Fitting an antibody to an ABM domain protein from Cuniculiplasma

The antibody Fv studied here covers a mixed surface on an ABM domain-containing protein from Cuniculiplasma: a helical patch with charged and aromatic side chains, a long loop, and neighbouring strands. Every structure and every verdict on binding below comes from computation, not from experiment.

Target sequence: MIVVENRIRVSKDFRNEFEERFKNRQSNLKKFNGFVRNYILKPTGTDDEYVVMTLWESRKDFDSWTDSADFKESHSMPMPQGSILDRPVLKIHEVIQEI

Starting design: VH: EVQLVESGGGLVQPGGSLRLSCAASGFTFSDSNMHWVRQATGKGLEWVSGIYSSGFTEYPDSVKGRFTISRENAKNSLYLQMNSLRAGDTAVYYCARLETNFFDGSDRLSVWGQGTTVTVSS VL: DIQMTQSPSTLSASVGDRVTITCRASQSIVDKLAWYQQKPGKAPKLLIYKANKLASGVPSRFSGSGSGTEFTLTISSLQPDDFATYYCKQSYPGDTFGQGTKVEIK

A model of the two together, with the target as the first chain:
């Protein structure tokens, strides 16, 4: 099982609009083999980093999703003007323990 | 047809300034991410700047503070303002469209212009 | 800064040969690697992205592999059109090209 984290620093003035994009943007993640769970993590305190965290049974399952037409269509929208503070960072980790 | 055409290259003295332009056609420019990449004669490729549809800009340390990337979406135009030019800035300068998949992290320079030559010489 | 080191710097080969070019990153870039082909006096052309994805219109004799710090570009059967210089490029914070590998006719 892997954890995929997309880390995005979002301008404070844009936080509400950024969060609305996820509410209004439906993902068909549940129909893809190996999908486990998805979390959208909001920063706390003075941090400005959001994390889109998705769990997959394998790296191959994740790659199959990112190669799909559904993924390309749902992720083709440009980032709004002034919305991000840095280039987003993608991290992938293996889960070695779950309790 | 997607096209990128650079212009504004030329001969300039050290310490001088030059502004490069890149005219885009065949795609929605305002949605695009754009890079400048340079190549000195007989040398490899070097990234020199990027600008994103979000307005975010990036520079390597070698040009930070001297080069400014900008865009005019209404004119489908990308610019590179180069100040305090040095002999080491002599190169062919390419504009390129960066295709970004924001959520899988894949990036690629899928479309390139033909380049414009900048020569910094006294 | 992430440094990208290609090997070999120059490679001599004949039409029909299998050619392998390697690219090493100074730290892990996961799969954020692209390969470009450049002929003299021309702009670079995208071949491979995301380590192993073939760009549109690129012949299937080109393939990419690797992840982390070690990556390869393979040409399964070298053609006359393939004599060129090849660059790897990382896009994991920053943007860095390798120094290039020139593939020459033997």
């Amino acid at each position: 099982m892997i954890v995929v984290e997309n880390r995005i620093r979002v301008s404070k003035d844009f936080r509400n609009e950024f969060e609305e994009r996820f509410k209004n943007r439906q993902s068909n993640l549940k129909k893809f083999n190996g999908f486990v769970r998805n979390y959208i993590l909001k920063p706390t305190g003075t941090d400005d980093e959001y994390v889109v965290m998705t769990l997959w049974e394998s790296r191959k399952d994740f790659d199959s999703w990112t190669d799909s037409a559904d993924f390309k269509e749902s992720h083709s929208m440009p980032m709004p003007q002034g919305s991000i503070l840095d280039r987003p960072v993608l991290k992938i980790h293996e889960v070695i323990q779950e309790i | 047809e997607v096209q990128l055409v650079e212009s504004g290259g030329g001969l300039v003295q050290p310490g001088g300034s030059l502004r490069l332009s890149c005219a885009a056609s065949g795609f929605t420019f305002s949605d695009s991410n754009m890079h400048w990449v340079r190549q000195a004669t007989g040398k490899g490729l070097e990234w020199v700047s990027g600008i994103y549809s979000s307005g975010f800009t990036e520079y390597p340390d070698s040009v930070k503070g001297r080069f400014t990337i900008s865009r005019e979406n209404a004119k489908n135009s990308l610019y590179l303002q180069m100040n305090s030019l040095r002999a080491g800035d002599t190169a062919v300068y390419y504009c390129a469209r960066l295709e970004t998949n924001f959520f899988d992290g894949s990036d690629r320079l899928s479309v390139w212009g033909q380049g414009t030559t900048v020569t910094v010489s006294s | 800064d992430i440094q990208m080191t290609q090997s070999p710097s120059t490679l001599s080969a004949s039409v029909g040969d299998r050619v392998t070019i390697t690219c090493r990153a100074s730290q892990s870039i996961v799969d954020k690697l692209a390969w470009y082909q450049q002929k003299p006096g021309k702009a670079p052309k995208l071949l491979i992205y995301k380590a192993n994805k073939l760009a549109s219109g690129v012949p299937s004799r080109f393939s990419g592999s690797g992840s982390g710090t070690e990556f390869t570009l393979t040409i399964s059967s070298l053609q006359p059109d393939d004599f060129a210089t090849y660059y790897c490029k990382q896009s994991y914070p920053g943007d860095t090209f390798g120094q290039g590998t020139k593939v020459e006719i033997k």

Antibody residues are marked HC (heavy chain) or LC (light chain), and unmarked residues belong to the target. Numbering is sequential along each chain. Each round applies several swaps together to the current lead, initially the starting design, so explanations for individual swaps are inferences.

Round 1. What follows from HC G55→L in CDR-H2 and HC G105→A in CDR-H3?

Prediction: The variant underperforms in silico. The glycines only brush Q81 and L90, respectively. Side chains might crowd or strain these loops, but no reliable pose emerges to show it.

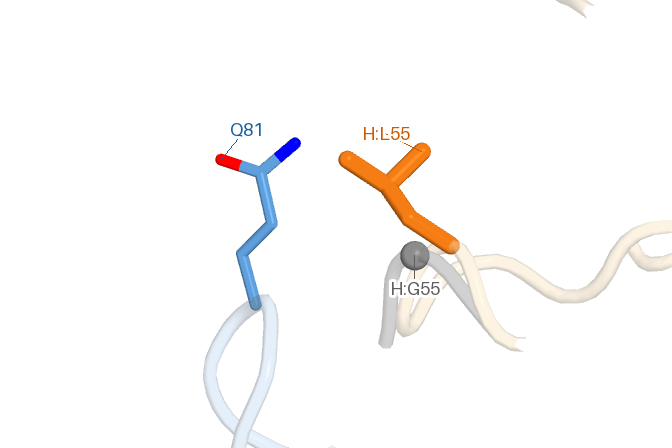
HC G55→L is shown near Q81, with the old residue gray, the new one orange and the target blue. The close-ups each come from a single predicted structure, whose polar contacts are dashed; the text follows the consensus of the predictions, so the two can differ.

Round 2. How does HC D31→F in CDR-H1 fare with HC G105→V?

Prediction: Predicted affinity is lower. HC D31 rests against P78, and both swaps add hydrophobic bulk. The variant cannot be placed with confidence, so its contacts are unknown.

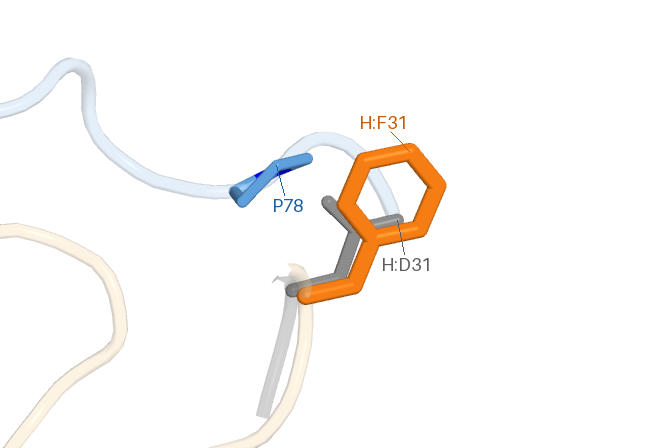
HC D31→F is shown by P78, overlaid on the earlier pose.

Round 3. What about HC D31→F with HC F102→W in CDR-H3 and LC G94→E in CDR-L3?

Prediction: The trio is predicted to weaken binding. HC F102 nestles against I8, M79 and P88, while the LC G94 backbone hydrogen-bonds to R87. Larger residues may fit poorly, though the new pose is uncertain.

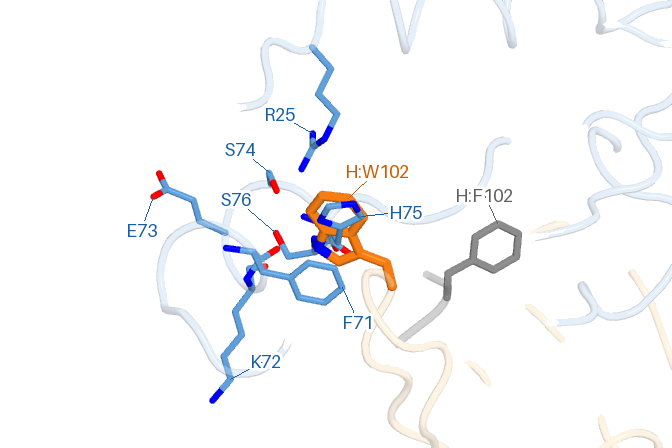
HC F102→W is overlaid on the earlier pose, with R25, F71 and H75.

Round 4. What happens with HC Y52→K, HC D107→K and LC D95→G?

Prediction: These swaps are predicted to diminish binding. R87 hydrogen-bonds to HC Y52, pairs with LC D95 and lies near HC D107. No dependable pose results, but removing acids and adding lysines around an arginine plausibly causes repulsion.

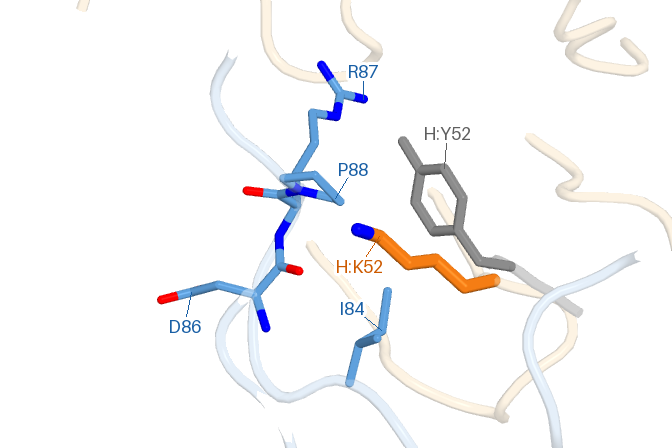
HC Y52→K is overlaid on the earlier pose, near D86 and R87.

Round 5. How do HC S53→I, HC F103→L and LC D31→E compare with the current lead?

Prediction: They underperform in silico. Beforehand, HC S53 skims the long loop, HC F103 sits among the rings of F22, F71 and H75, and LC D31 forms a salt bridge with R59. Lost aromatic packing may matter, but the new arrangement is unresolved.

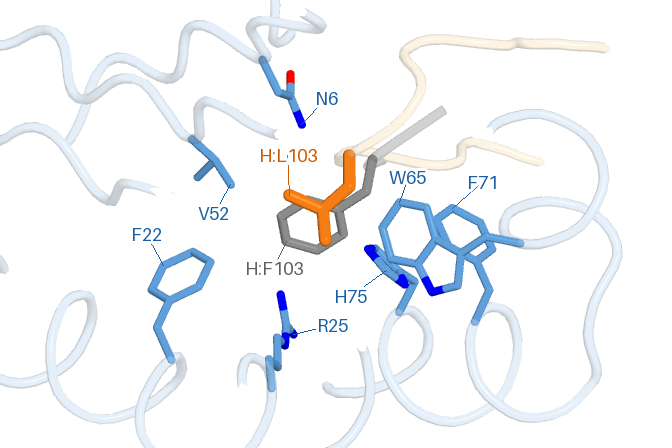
HC F103→L is shown among F22, W65, F71 and H75.

Round 6. What comes of pairing HC F102→M with HC F103→L?

Prediction: Predicted affinity is lower. Both CDR-H3 rings, which meet hydrophobic residues such as I8 and F71, are gone, and no convincing pose remains. Hydrophobicity without the ring shape seems insufficient.

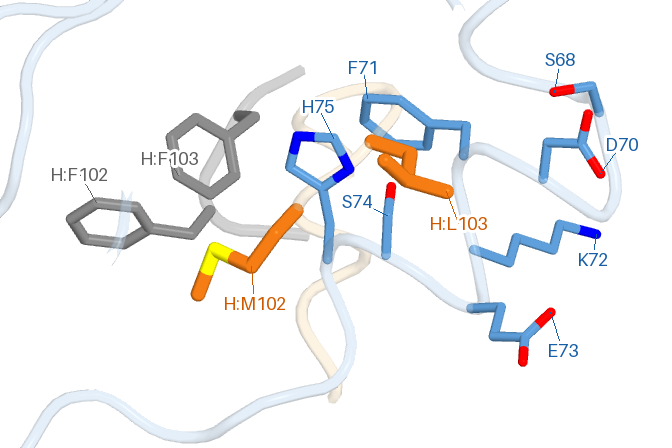
HC F102→M and HC F103→L are overlaid on the earlier pose, near F71 and H75.

Round 7. What do HC S54→E in CDR-H2 and LC V30→I in CDR-L1 do?

Prediction: They are predicted to strengthen binding greatly. HC E54 keeps serine's backbone bond with G82 and contact with I84, and also reaches M79, packing against it and hydrogen-bonding to its backbone. LC I30 meets K91 and I92, whereas the shorter valine had no steady partner. Extra reach may help at both sites, and this becomes the current lead.

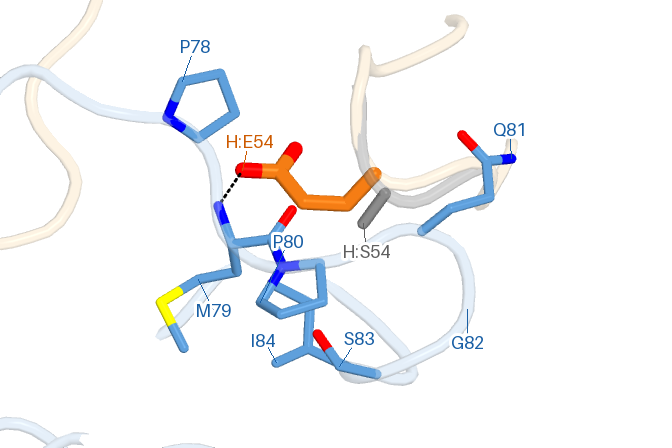
HC S54→E is shown beside M79, G82 and I84.

Round 8. How do HC Y52→N and HC N101→V fare?

Prediction: Predicted affinity is far lower. HC Y52 leans on and hydrogen-bonds to R87, while HC N101 touches F71 and bonds to the H75 backbone. Asparagine lacks tyrosine's reach and valine's side chain cannot hydrogen-bond, although no trustworthy pose confirms either explanation.

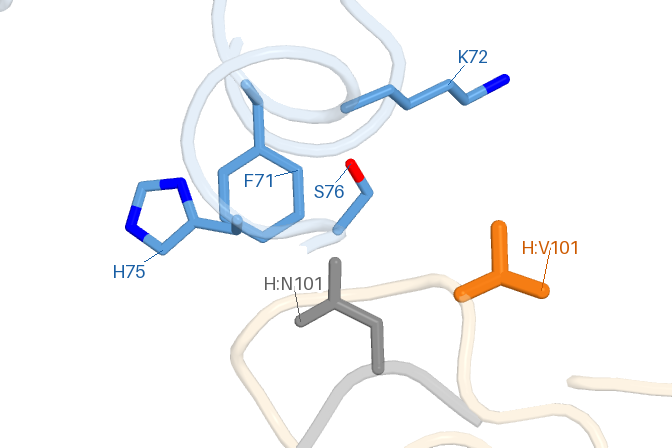
HC N101→V is overlaid on the earlier pose, beside F71 and H75.

Round 9. What about HC Y52→F, HC S53→A and HC D107→Y?

Prediction: The variant outperforms in silico and becomes the current lead. HC F52 loses the hydrogen bond to R87, HC Y107 replaces a salt bridge to R87 with packing, and HC A53 settles against P78. The LC S91 and LC G94 backbones gain bonds to R87, which together with the new packing may offset the losses.

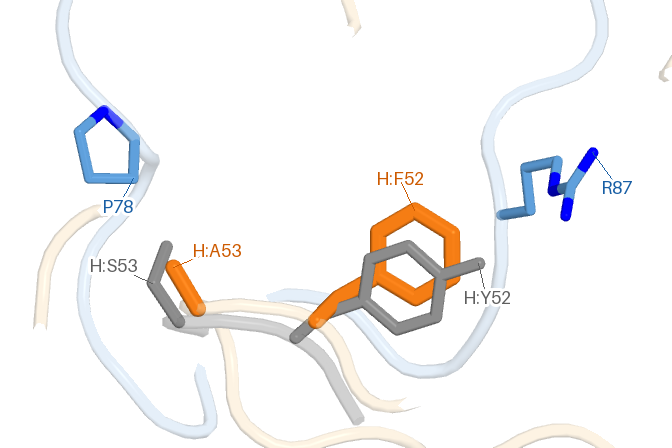
HC S53→A and HC Y52→F are shown with P78 and R87.

Round 10. What follows from HC E54→S and HC D104→N?

Prediction: The pair is predicted to diminish binding sharply. Serine retains the G82 bond but gives up the hold on P78, M79 and I84. HC N104 touches T66 and F71 as aspartate did, so losing the glutamate looks the likelier cause.

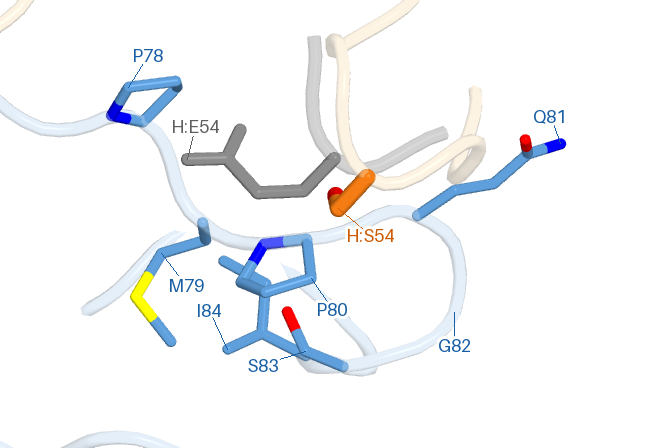
HC E54→S is shown beside P78, M79, G82 and I84.

Round 11. What happens with HC T100→S and LC K32→I?

Prediction: The swaps are predicted to boost binding, and both enter the current lead. Neither residue at HC 100 has a steady target contact. LC I32 loses lysine's bond to the L90 backbone, while LC I30 shifts from K91 to L90 and HC F102 gains contact with R87. These changes do not clearly explain the gain.

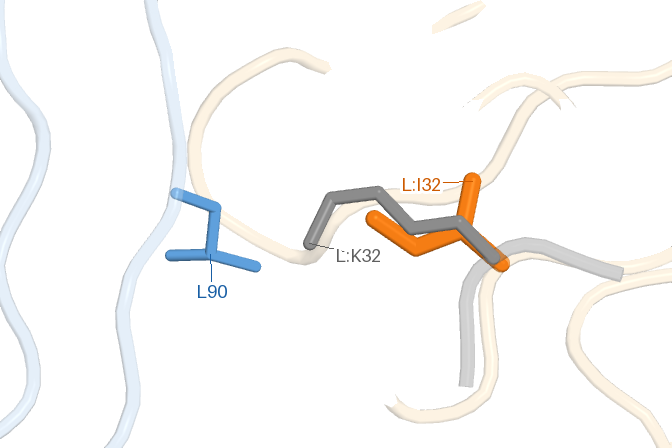
LC K32→I is shown next to L90.

Round 12. How does HC G55→W fare with LC K50→I in CDR-L2?

Prediction: Predicted affinity is much lower. Tryptophan covers P80, Q81, G82 and I84 and bonds to the M79 backbone, and isoleucine removes a positive charge near R59. Yet HC D31, HC A53 and HC E54 all leave P78, suggesting that the large ring displaces its neighbours.

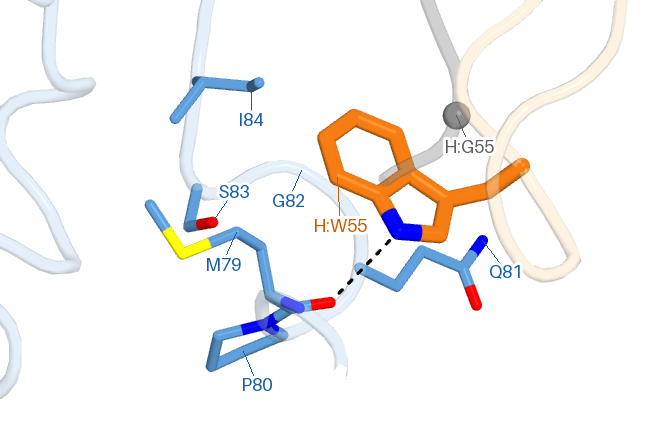
HC G55→W is shown along the loop from M79 to I84.

Round 13. What do HC F52→G and LC I32→L do?

Prediction: They underperform heavily in silico. LC L32 grazes L90 just as isoleucine did. HC F52 only skims R87, but in the variant HC F56 loses L85 and HC F102 loses M79, so the deleted ring may brace these neighbours.

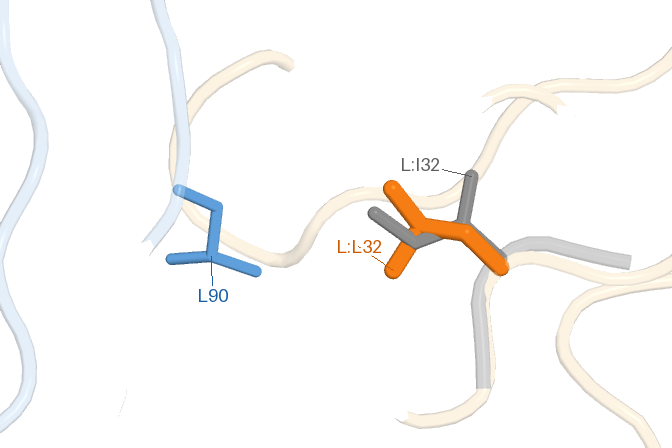
LC I32→L is shown next to L90.

Round 14. What comes of HC E54→I with LC G94→Q?

Prediction: The combination is predicted to weaken binding. Isoleucine still contacts M79, G82 and I84, but the M79 hydrogen bond and the packing around P78 disappear. LC Q94, like glycine, hardly engages R87. Glutamate's polar tip therefore seems useful.

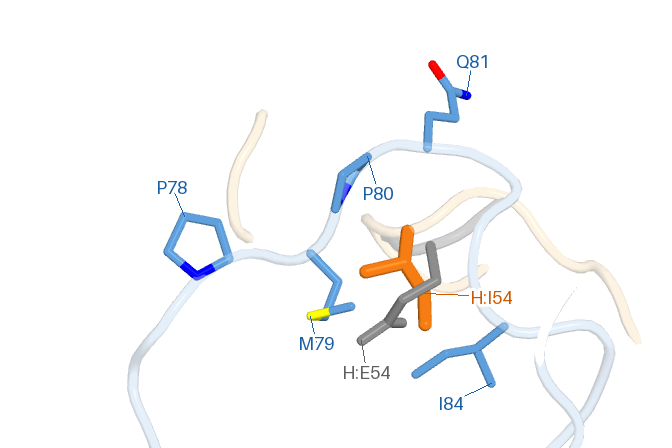
HC E54→I is shown with P78, M79 and I84.

Round 15. What about HC A53→D, HC D104→N and LC P93→E?

Prediction: Predicted affinity is lower. HC D53 loses alanine's contact with P78, perhaps because a charge suits the nonpolar ring poorly. HC N104 keeps T66 and F71, while LC E93 drops proline's faint contact with R87.

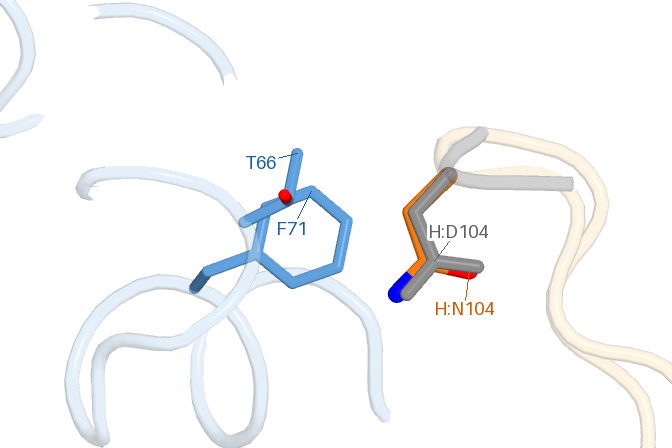
HC D104→N is shown with T66 and F71.

Round 16. How do HC G55→Y and LC I30→L fare?

Prediction: The variant underperforms in silico. Leucine preserves the contacts with L90 and I92. Tyrosine gains M79 and P80, but HC D31, HC A53 and HC E54 again lose P78, echoing the tryptophan variant.

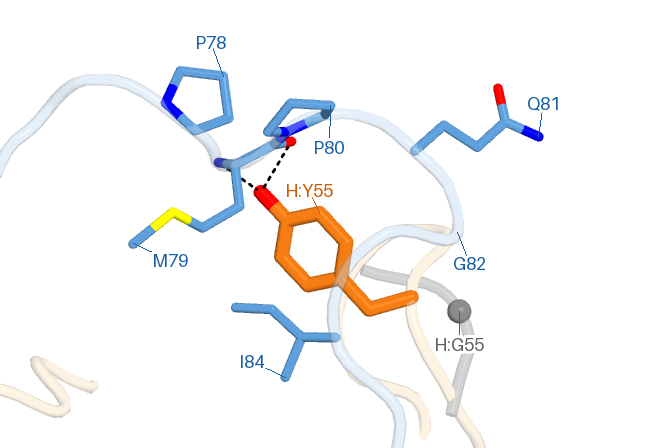
HC G55→Y is shown with P78, M79 and P80.

Round 17. What follows from HC F102→I, HC L109→M and LC D31→S?

Prediction: The set is predicted to diminish binding. HC I102 keeps P88 but loses M79, R87 and the backbone bond to N6. LC S31 cannot form the salt bridge with R59, and HC 109 has no steady target contact either way. Lost packing and lost charge pairing could both contribute.

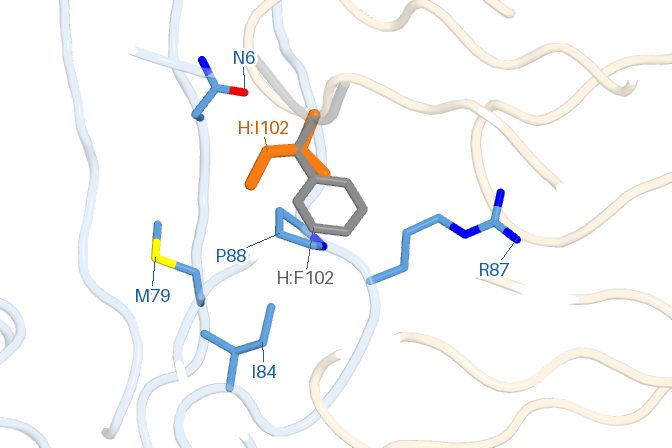
HC F102→I is shown with N6, M79, R87 and P88.

The best design overall comes from round 11 and far outperforms the start in silico. It carries HC Y52→F, HC S53→A, HC S54→E, HC T100→S, HC D107→Y, LC V30→I and LC K32→I.

Final design: VH: EVQLVESGGGLVQPGGSLRLSCAASGFTFSDSNMHWVRQATGKGLEWVSGIFAEGFTEYPDSVKGRFTISRENAKNSLYLQMNSLRAGDTAVYYCARLESNFFDGSYRLSVWGQGTTVTVSS VL: DIQMTQSPSTLSASVGDRVTITCRASQSIIDILAWYQQKPGKAPKLLIYKANKLASGVPSRFSGSGSGTEFTLTISSLQPDDFATYYCKQSYPGDTFGQGTKVEIK

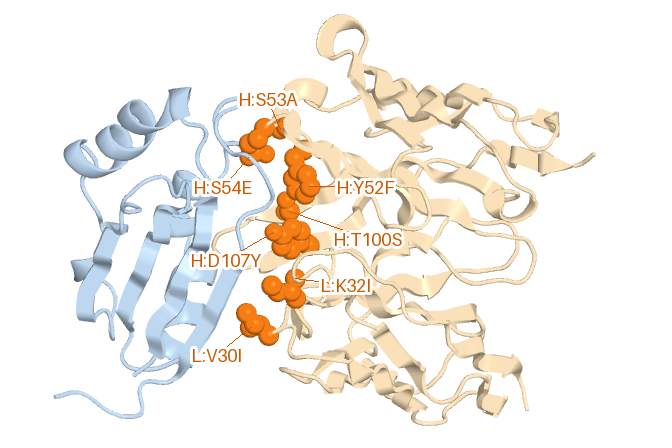
The final complex shows the target in pale blue and the antibody in pale orange, with changed side chains as orange spheres.

Along the target's long loop, the predictions favor a small nonpolar HC A53 against P78, a long, hydrogen-bonding HC E54 at M79, and an aromatic HC F56 across I84 to R87. In CDR-H3 they favor phenylalanines at HC 102 and HC 103, with polar HC N101 bonding to the H75 backbone and HC D104 against T66 and F71. R87 appears best served by the acids HC E58 and LC D95 and the ring of HC Y107, with HC F52 as possible support. LC I30 supplies hydrophobic contact with L90 and I92, while LC D31 and LC K53 pair with R59 and D67.

The predictions argue against bulk at HC 55 or HC 105, lysines near R87, and removing the rings at HC 52, HC 102 or HC 103. They also disfavor new contacts that come at the cost of packing on P78.